Student: The surface this nanobody covers on the bacterial ribosome assembly RNA-binding protein YhbY is made of helices and neighboring loops, with leucines lying among charged side chains.

The target sequence is: MDELEGFQRRHLRSLAHPLRPVVMIGKEGLTEAVLAKTDQELLAHELIKVRFGDWKEEKRALLAEMAEKLLAEVVGVVGHVGILFRQNREPKKRKIRVPARPRAQAGRAGGGGGAGS

The starting nanobody is: EVQLVESGGGLVQAGDSLRLSCTASGRTLSSLRVAWFRQAPGKEREFVSVIKPSDGSTDYADSVRGRFSISADSAKNTVYLQMNSLKPEDTAVYYCAVMPAIGSRNYRRSDVYLHWGQGTQVTVSS

The two are predicted to dock like this:
Amino acid sequence: MDELEGFQRRHLRSLAHPLRPVVMIGKEGLTEAVLAKTDQELLAHELIKVRFGDWKEEKRALLAEMAEKLLAEVVGVVGHVGILFRQNREPKKRKIRVPARPRAQAGRAGGGGGAGS
Amino acid sequence: EVQLVESGGGLVQAGDSLRLSCTASGRTLSSLRVAWFRQAPGKEREFVSVIKPSDGSTDYADSVRGRFSISADSAKNTVYLQMNSLKPEDTAVYYCAVMPAIGSRNYRRSDVYLHWGQGTQVTVSS
Repeated sequence: MDELEGFQRRHLRSLAHPLRPVVMIGKEGLTEAVLAKTDQELLAHELIKVRFGDWKEEKRALLAEMAEKLLAEVVGVVGHVGILFRQNREPKKRKIRVPARPRAQAGRAGGGGGAGS
Repeated sequence: EVQLVESGGGLVQAGDSLRLSCTASGRTLSSLRVAWFRQAPGKEREFVSVIKPSDGSTDYADSVRGRFSISADSAKNTVYLQMNSLKPEDTAVYYCAVMPAIGSRNYRRSDVYLHWGQGTQVTVSS
């Protein structure tokens, strides 16, 4: 799944609520070490939190840069914590289920729906 | 949204050459490591070659080193695999795949690649 819909982002934000940040952005910003750590955490957990201990006014831009460089999605920002998601390609390694649109909308509502695209 | 489209596969005779193309959309090559994998019938997918377009570094599986050459054209957002001196053993579906360029992960493992093309068939007859 390469692109997230709004209801999927809401679901992922809900799943992220009890998580603790596993990556900290300090004064040095988005170093190679920070990006490599973030990549490892995404591979391990798929859904992670990133805490901005510095660069708080730039957090949304930095989070977007992280997502672009790591082929991840920004799920949201709550305070000074960003939420990233990257689903593992191999189904056996997937840890987070992302809800699909209900079947009645995907197939049987095709003529009137339009929401599937 | 990263999408990858392979092309250039076909049926050739042993000793011939083919050039495969992998065109990416949704992302520029500068942030990616791009690899070719291949899968023959009844076998596991295996690493063929990789390029990191941002610095031009490459690597090859021993079975293809000296015969295959990987390159990138950033203006066309495309990676090429030049396959020379083809052997029947090279018969497979060839897939291109991408991962982030950042970090020193084991790029020969297929499970670290996040987006894959649908593949292009290469058949080498003896």

How does the binder sit on that surface?

Tutor: Its CDR1 loop meets target E68 and L71, while CDR3 spans target L35, D39, L43, L70, L71 and R86. Numbering is sequential along each chain, with no antibody scheme. All structures and binding effects here are computed, and none has been checked by experiment.

Student: Each round starts from the best design so far, the parent sequence. Does I102R improve binding to the target?

Tutor: No, it makes predicted binding far worse. I102 in CDR3 rests against target L35, and with arginine the model finds no reliable placement for the binder. A long, charged side chain probably suits this greasy spot poorly.

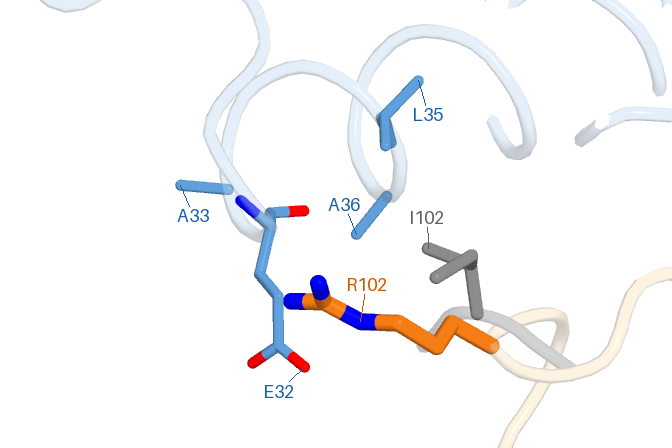
I102R is overlaid on the parent's pose near target E32, L35 and A36, with the old side chain gray, the new one orange and target residues blue. These views use one predicted model apiece and draw its polar contacts as dashes; the text counts only contacts that most of the models share.

Student: What's the likely effect of R27N?

Tutor: Likely a gain in binding, so N27 enters the parent sequence. In CDR1, asparagine keeps arginine's packing and backbone hydrogen bond with target E68 but gives up target L71. Elsewhere, binder H115 gains contact with L71, and binder D111 loses its salt bridge to target K93. A short, neutral hydrogen bond donor seems sufficient, though these trades don't clearly explain the gain.

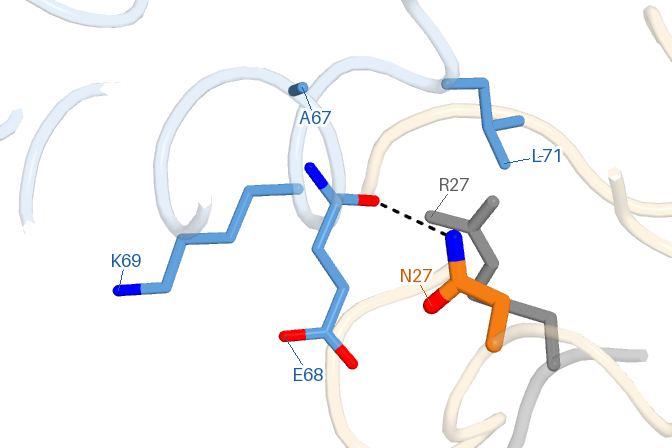
R27N is shown beside target E68, K69 and L71.

Student: If L114S were made, would binding suffer?

Tutor: Yes, predicted binding would suffer badly. L114 in CDR3 lies against target L71 and R86, whereas serine only grazes target L71 and R89. Binder H115 also leaves L71, although binder V2 reaches it. Serine is probably too small and polar to replace leucine's packing.

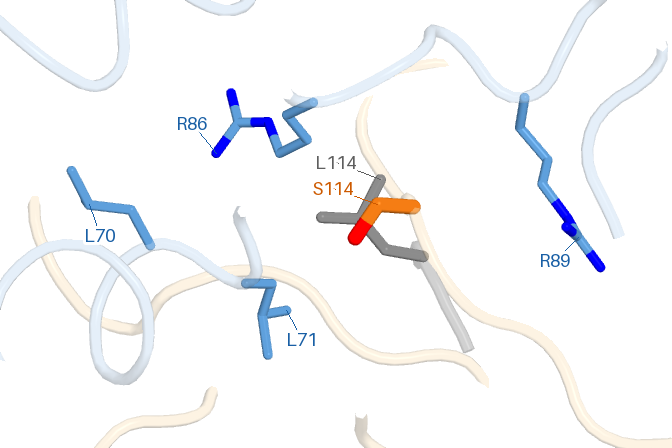
L114S is shown with target L70, L71, R86 and R89.

Student: If the binder carried P100D, L114Y and H115F, would its binding get stronger?

Tutor: No, it is predicted to weaken sharply. All three original CDR3 residues touch target L71, and the variant has no dependable pose. Putting aspartate's charge against target L70 and L71 may be costly, but this round cannot separate the changes.

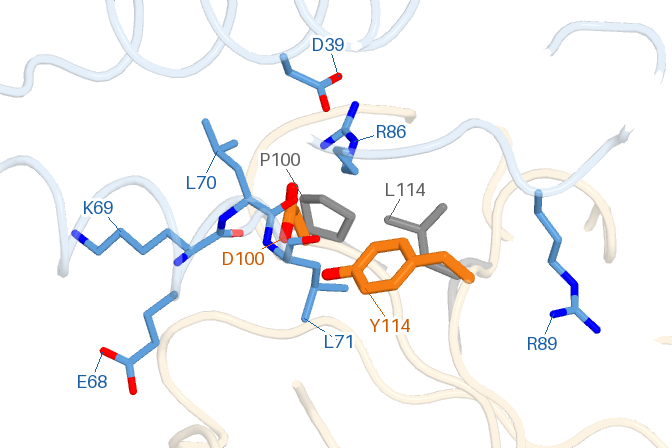
P100D and L114Y are overlaid on the parent's pose near target L70, L71 and R86.

Student: Does L32F improve binding?

Tutor: No, it makes modeled binding worse. Leucine and phenylalanine at this CDR1 position both contact target L71, and binder D111 even regains its salt bridge to target K93. The ring may fit less comfortably, but the contacts leave the loss unexplained.

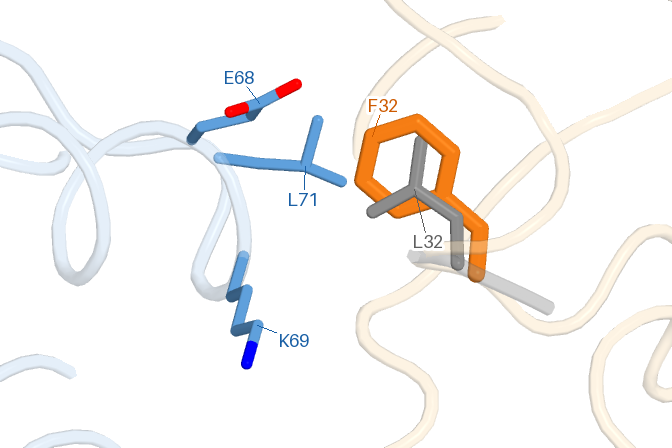
L32F is shown beside target E68, K69 and L71.

Student: What's the likely effect of P100Q?

Tutor: Likely a large loss in binding. Binder P100 sits against target L70 and L71, and with glutamine the binder cannot be placed with confidence. Proline offers a compact nonpolar surface and restricts the backbone, and either property could matter to CDR3.

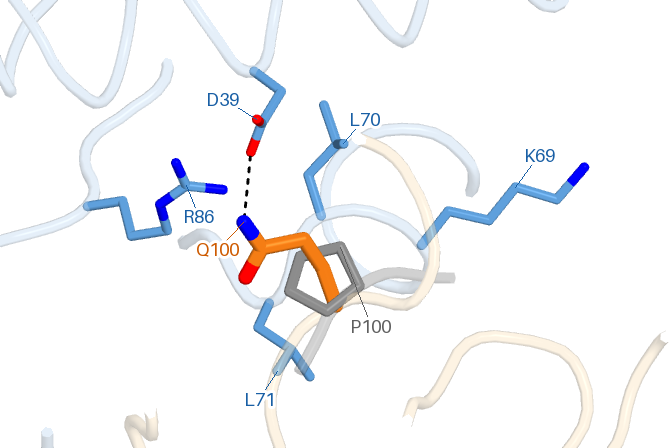
P100Q is shown with target D39, K69, L70 and L71.

Student: If N27R, M99I and L114Y were made, would binding suffer?

Tutor: Yes, it is expected to suffer. Binder R27 recovers its contact with target L71, CDR3 position 99 still only brushes that leucine, and binder Y114 keeps the packing on target L71 and R86. Undoing the favorable R27N may account for some of the loss, so the cost of the other changes is unclear.

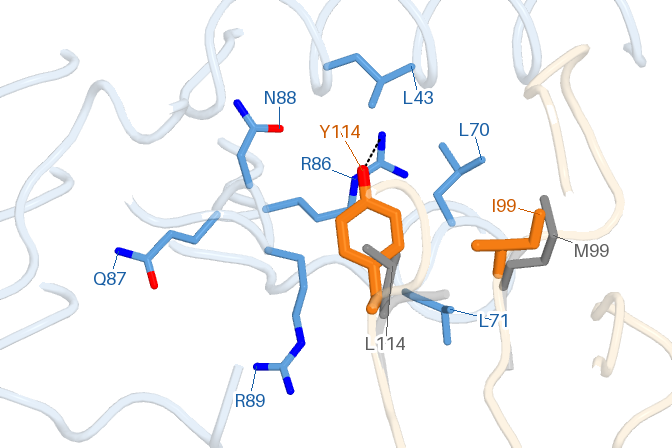
L114Y and M99I are shown with target L43, L71, R86 and R89.

Student: If the binder carried S31T, P100I and A101P, would it bind more strongly?

Tutor: No, computed binding would weaken greatly. In the parent sequence, S31 in CDR1 skims target E68 and K69, P100 meets target L70 and L71, and A101 in CDR3 has no lasting contact. The variant finds no convincing pose. Losing P100 is a plausible cause, given P100Q, though a new proline next door could also distort the loop.

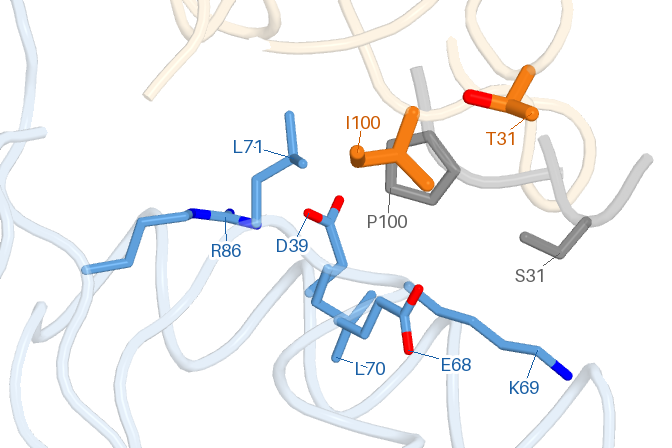
P100I and S31T are shown with target E68, K69, L70 and L71.

Student: Does combining S31Y, L32I and V98P improve binding?

Tutor: No, the prediction is far worse. Binder L32 and V98, the latter at the base of CDR3, both lean on target L71, while binder S31 lies at the rim. The new contacts are unknown because the pose is uncertain. Proline might disturb the backbone or tyrosine crowd the rim, but neither is tried alone.

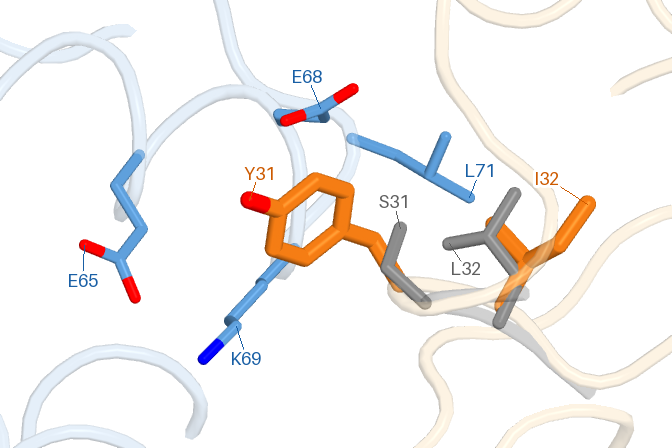
S31Y and L32I are overlaid on the parent's pose near target E65, E68, K69 and L71.

Student: What's the likely effect of L114W?

Tutor: Likely a large loss. Tryptophan keeps leucine's contact with target R86 but trades target L71 for L43. A new backbone hydrogen bond between binder Y113 and target R89 apparently fails to compensate. Taken with L114S, this suggests that fit against L71 matters more than sheer bulk.

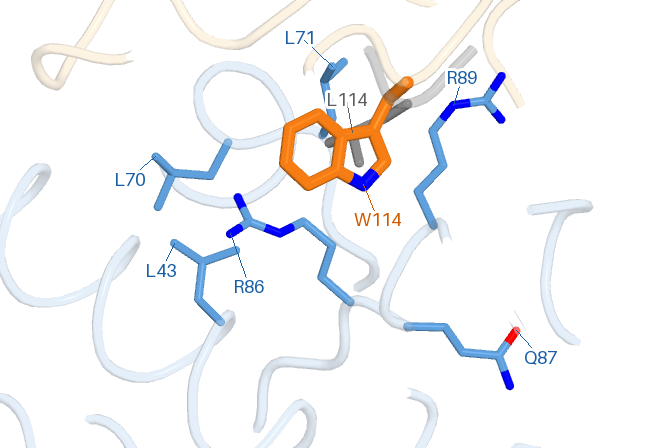
L114W is shown with target L43, L71, R86 and R89.

Student: If N27R, I102L and R105E were made, would binding suffer?

Tutor: Yes, heavily, according to the model. R105 in CDR3 forms a salt bridge with target D39 and lies against target L43, while glutamate holds no steady contact. Binder L102 keeps target L35 but swaps A36 for E32, and binder R27 again reaches target L71. Repulsion between the new glutamate and D39 is a reasonable suspect, although the other changes may contribute.

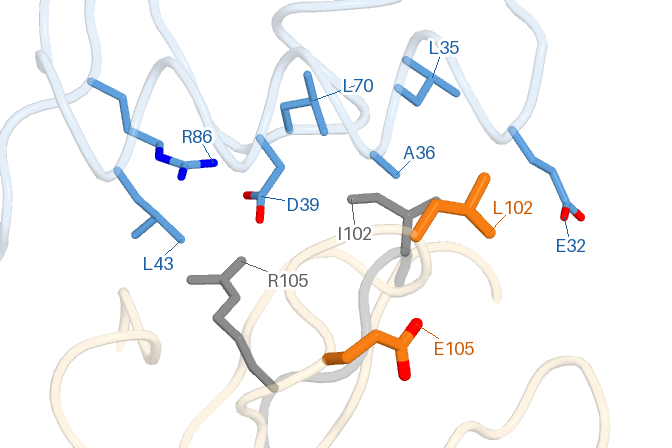
I102L and R105E are shown with target E32, L35, A36, D39 and L43.

Student: If the binder carried N27K, V98I and L114W, would binding get stronger?

Tutor: No, it is predicted to be much weaker. In the parent sequence, N27 bonds to the backbone of target E68, and V98 and L114 touch target L71. No trustworthy pose emerges for the variant. L114W is very damaging by itself, so this round says little about its companions.

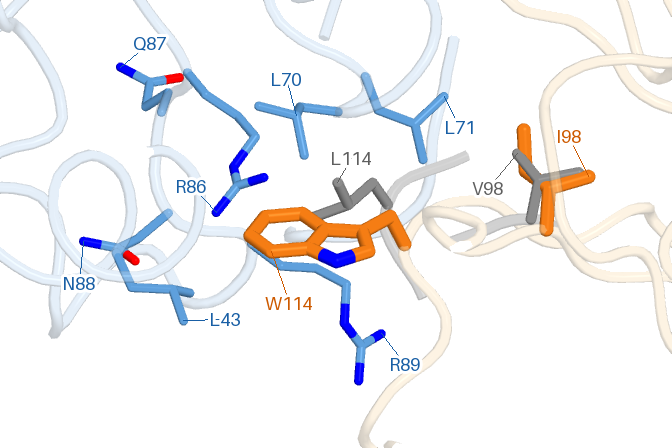
L114W and V98I are shown with target L43, L70, L71 and R86.

Student: Does D111T improve binding?

Tutor: No, it makes predicted binding far worse. D111 in CDR3 sits near target E90, so removing its negative charge might look helpful, yet the binder's placement becomes unreliable. The contacts don't explain this. Aspartate may help shape the loop itself.

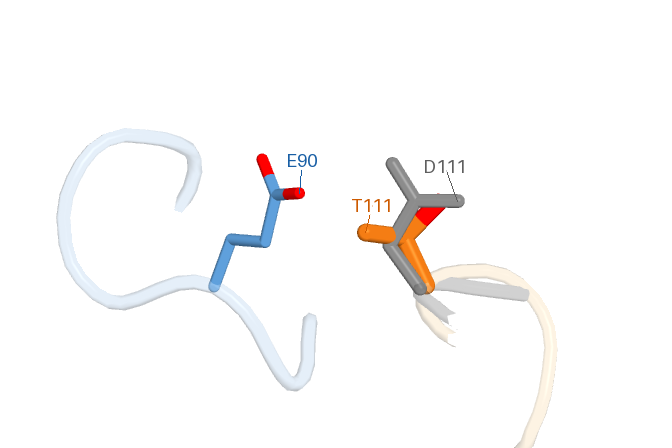
D111T is overlaid on the parent's pose near target E90.

Student: What's the likely effect of T28S?

Tutor: Likely no real change, and the parent sequence keeps T28. Either residue at this CDR1 position makes a backbone hydrogen bond with target E68, so threonine's extra methyl group seems to add little.

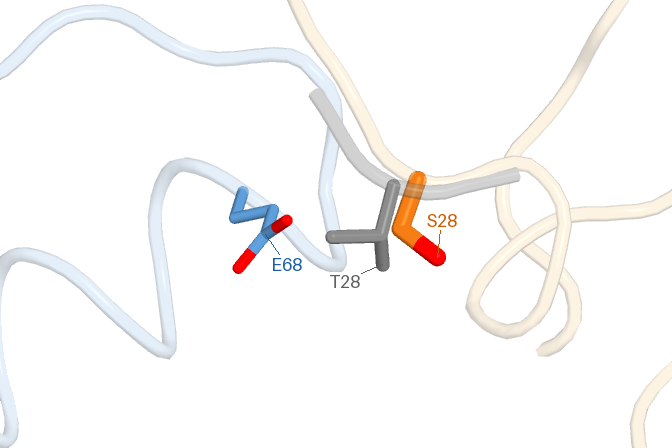
T28S is shown beside target E68.

Student: If V98Y, D111N and H115F were made, would binding suffer?

Tutor: Yes, modeled binding would fall steeply. Binder Y98 still meets target L71, but binder position 115 moves from L71 to target R89, and binder N111 only grazes target L43. The whole pose shifts, and binder N27 loses its hold on target E68 while CDR3 gains contacts with target K69 and D39. The larger rings may force that move, or losing aspartate may alter the loop.

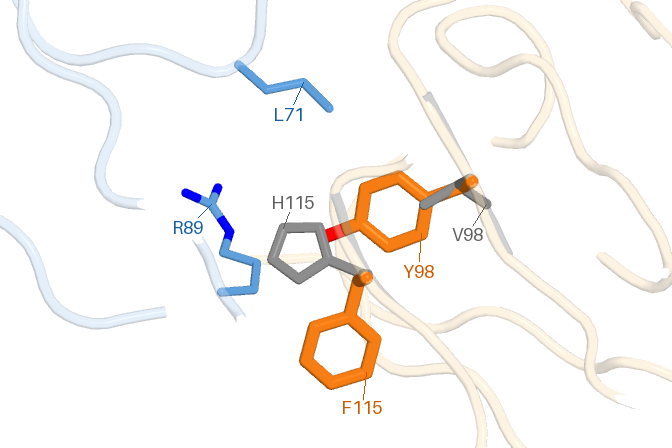
H115F and V98Y are shown near target L71 and R89, with the parent binder overlaid on the new pose.

Student: If the binder carried L114V, would its binding get stronger?

Tutor: No, it is expected to weaken, though less than with serine or tryptophan. Valine preserves the contacts with target L71 and R86, but packing is lost between binder N27 and target E68, and between binder E1 and target E3. The shorter side chain may make the binder settle differently.

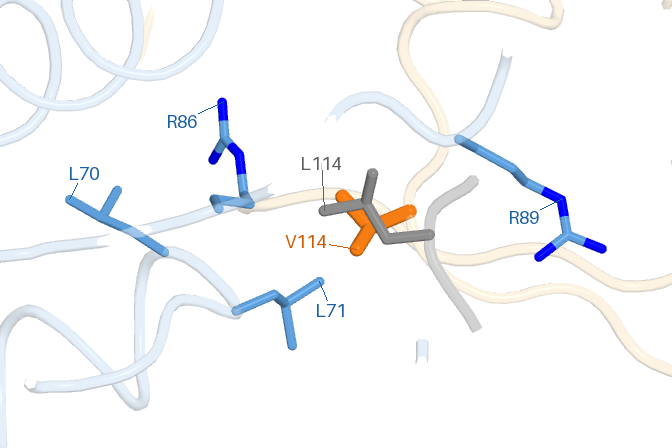
L114V is shown with target L70, L71, R86 and R89.

Student: Do N27Y, S31R and M99F together improve binding?

Tutor: No, they make computed binding far worse. Binder N27 hydrogen bonds to target E68, while binder S31 and M99 make only glancing contacts. With all three enlarged, there is no credible pose. Crowding is possible, but no single change can be blamed.

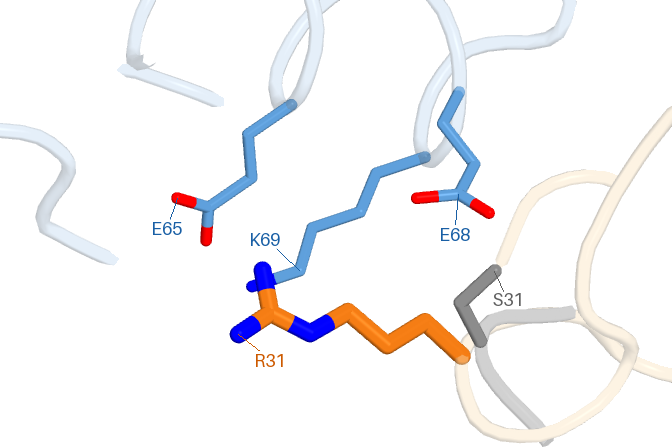
S31R is overlaid on the parent's pose near target E65, E68 and K69.

Student: What's the likely effect of V98I, A101G and I102V?

Tutor: Likely a gain in binding, and all three CDR3 changes join the parent sequence. Binder I98 keeps the contact with target L71, V102 keeps target L35 and A36, and G101 now brushes target K69. Meanwhile, binder P100 loses L71, and binder N27 stops packing on target E68. Small size adjustments and a more flexible backbone may seat the loop better, but the credit belongs to the set.

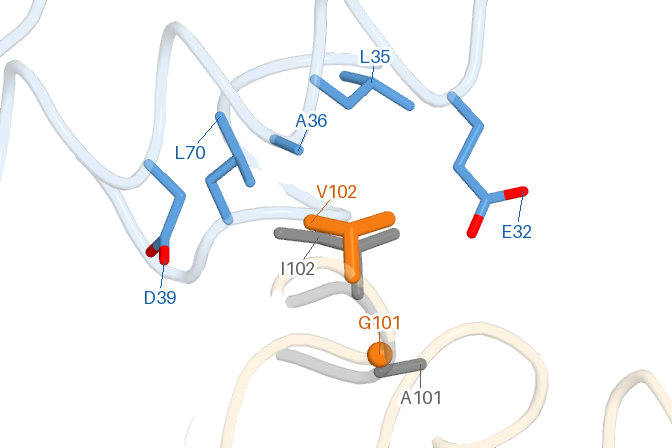
I102V and A101G are shown with target E32, L35, A36, D39 and L70.

Student: Which design comes out best overall?

Tutor: The one carrying R27N, V98I, A101G and I102V. It is predicted to bind far better than the start, with a confidently modeled interface.

Its sequence is: EVQLVESGGGLVQAGDSLRLSCTASGNTLSSLRVAWFRQAPGKEREFVSVIKPSDGSTDYADSVRGRFSISADSAKNTVYLQMNSLKPEDTAVYYCAIMPGVGSRNYRRSDVYLHWGQGTQVTVSS

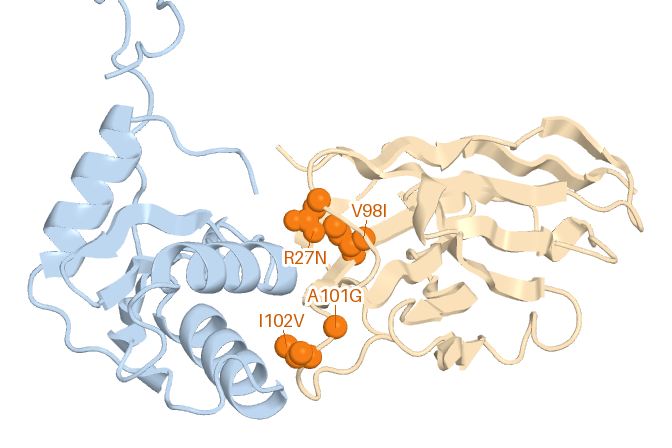
The final complex shows the target in pale blue and the binder in pale orange, with side chains that differ from the start as orange spheres.

Student: So what does this target want from a binder?

Tutor: The predictions favor moderately sized side chains around target L71, supplied by binder L32, I98, L114 and H115. Leucine beats phenylalanine at 32, and beats serine, valine and tryptophan at 114. They also favor binder P100 against target L70, a compact hydrophobic residue at binder 102 against target L35 and A36, and asparagine over arginine at binder 27, bonding to the backbone of target E68.

Binder R105, paired with target D39, looks worth keeping, although it is never changed alone. So does binder D111, despite having no obvious favorable partner. The predictions argue against arginine at 102, replacing the proline at 100, and adding aromatic bulk around target L71.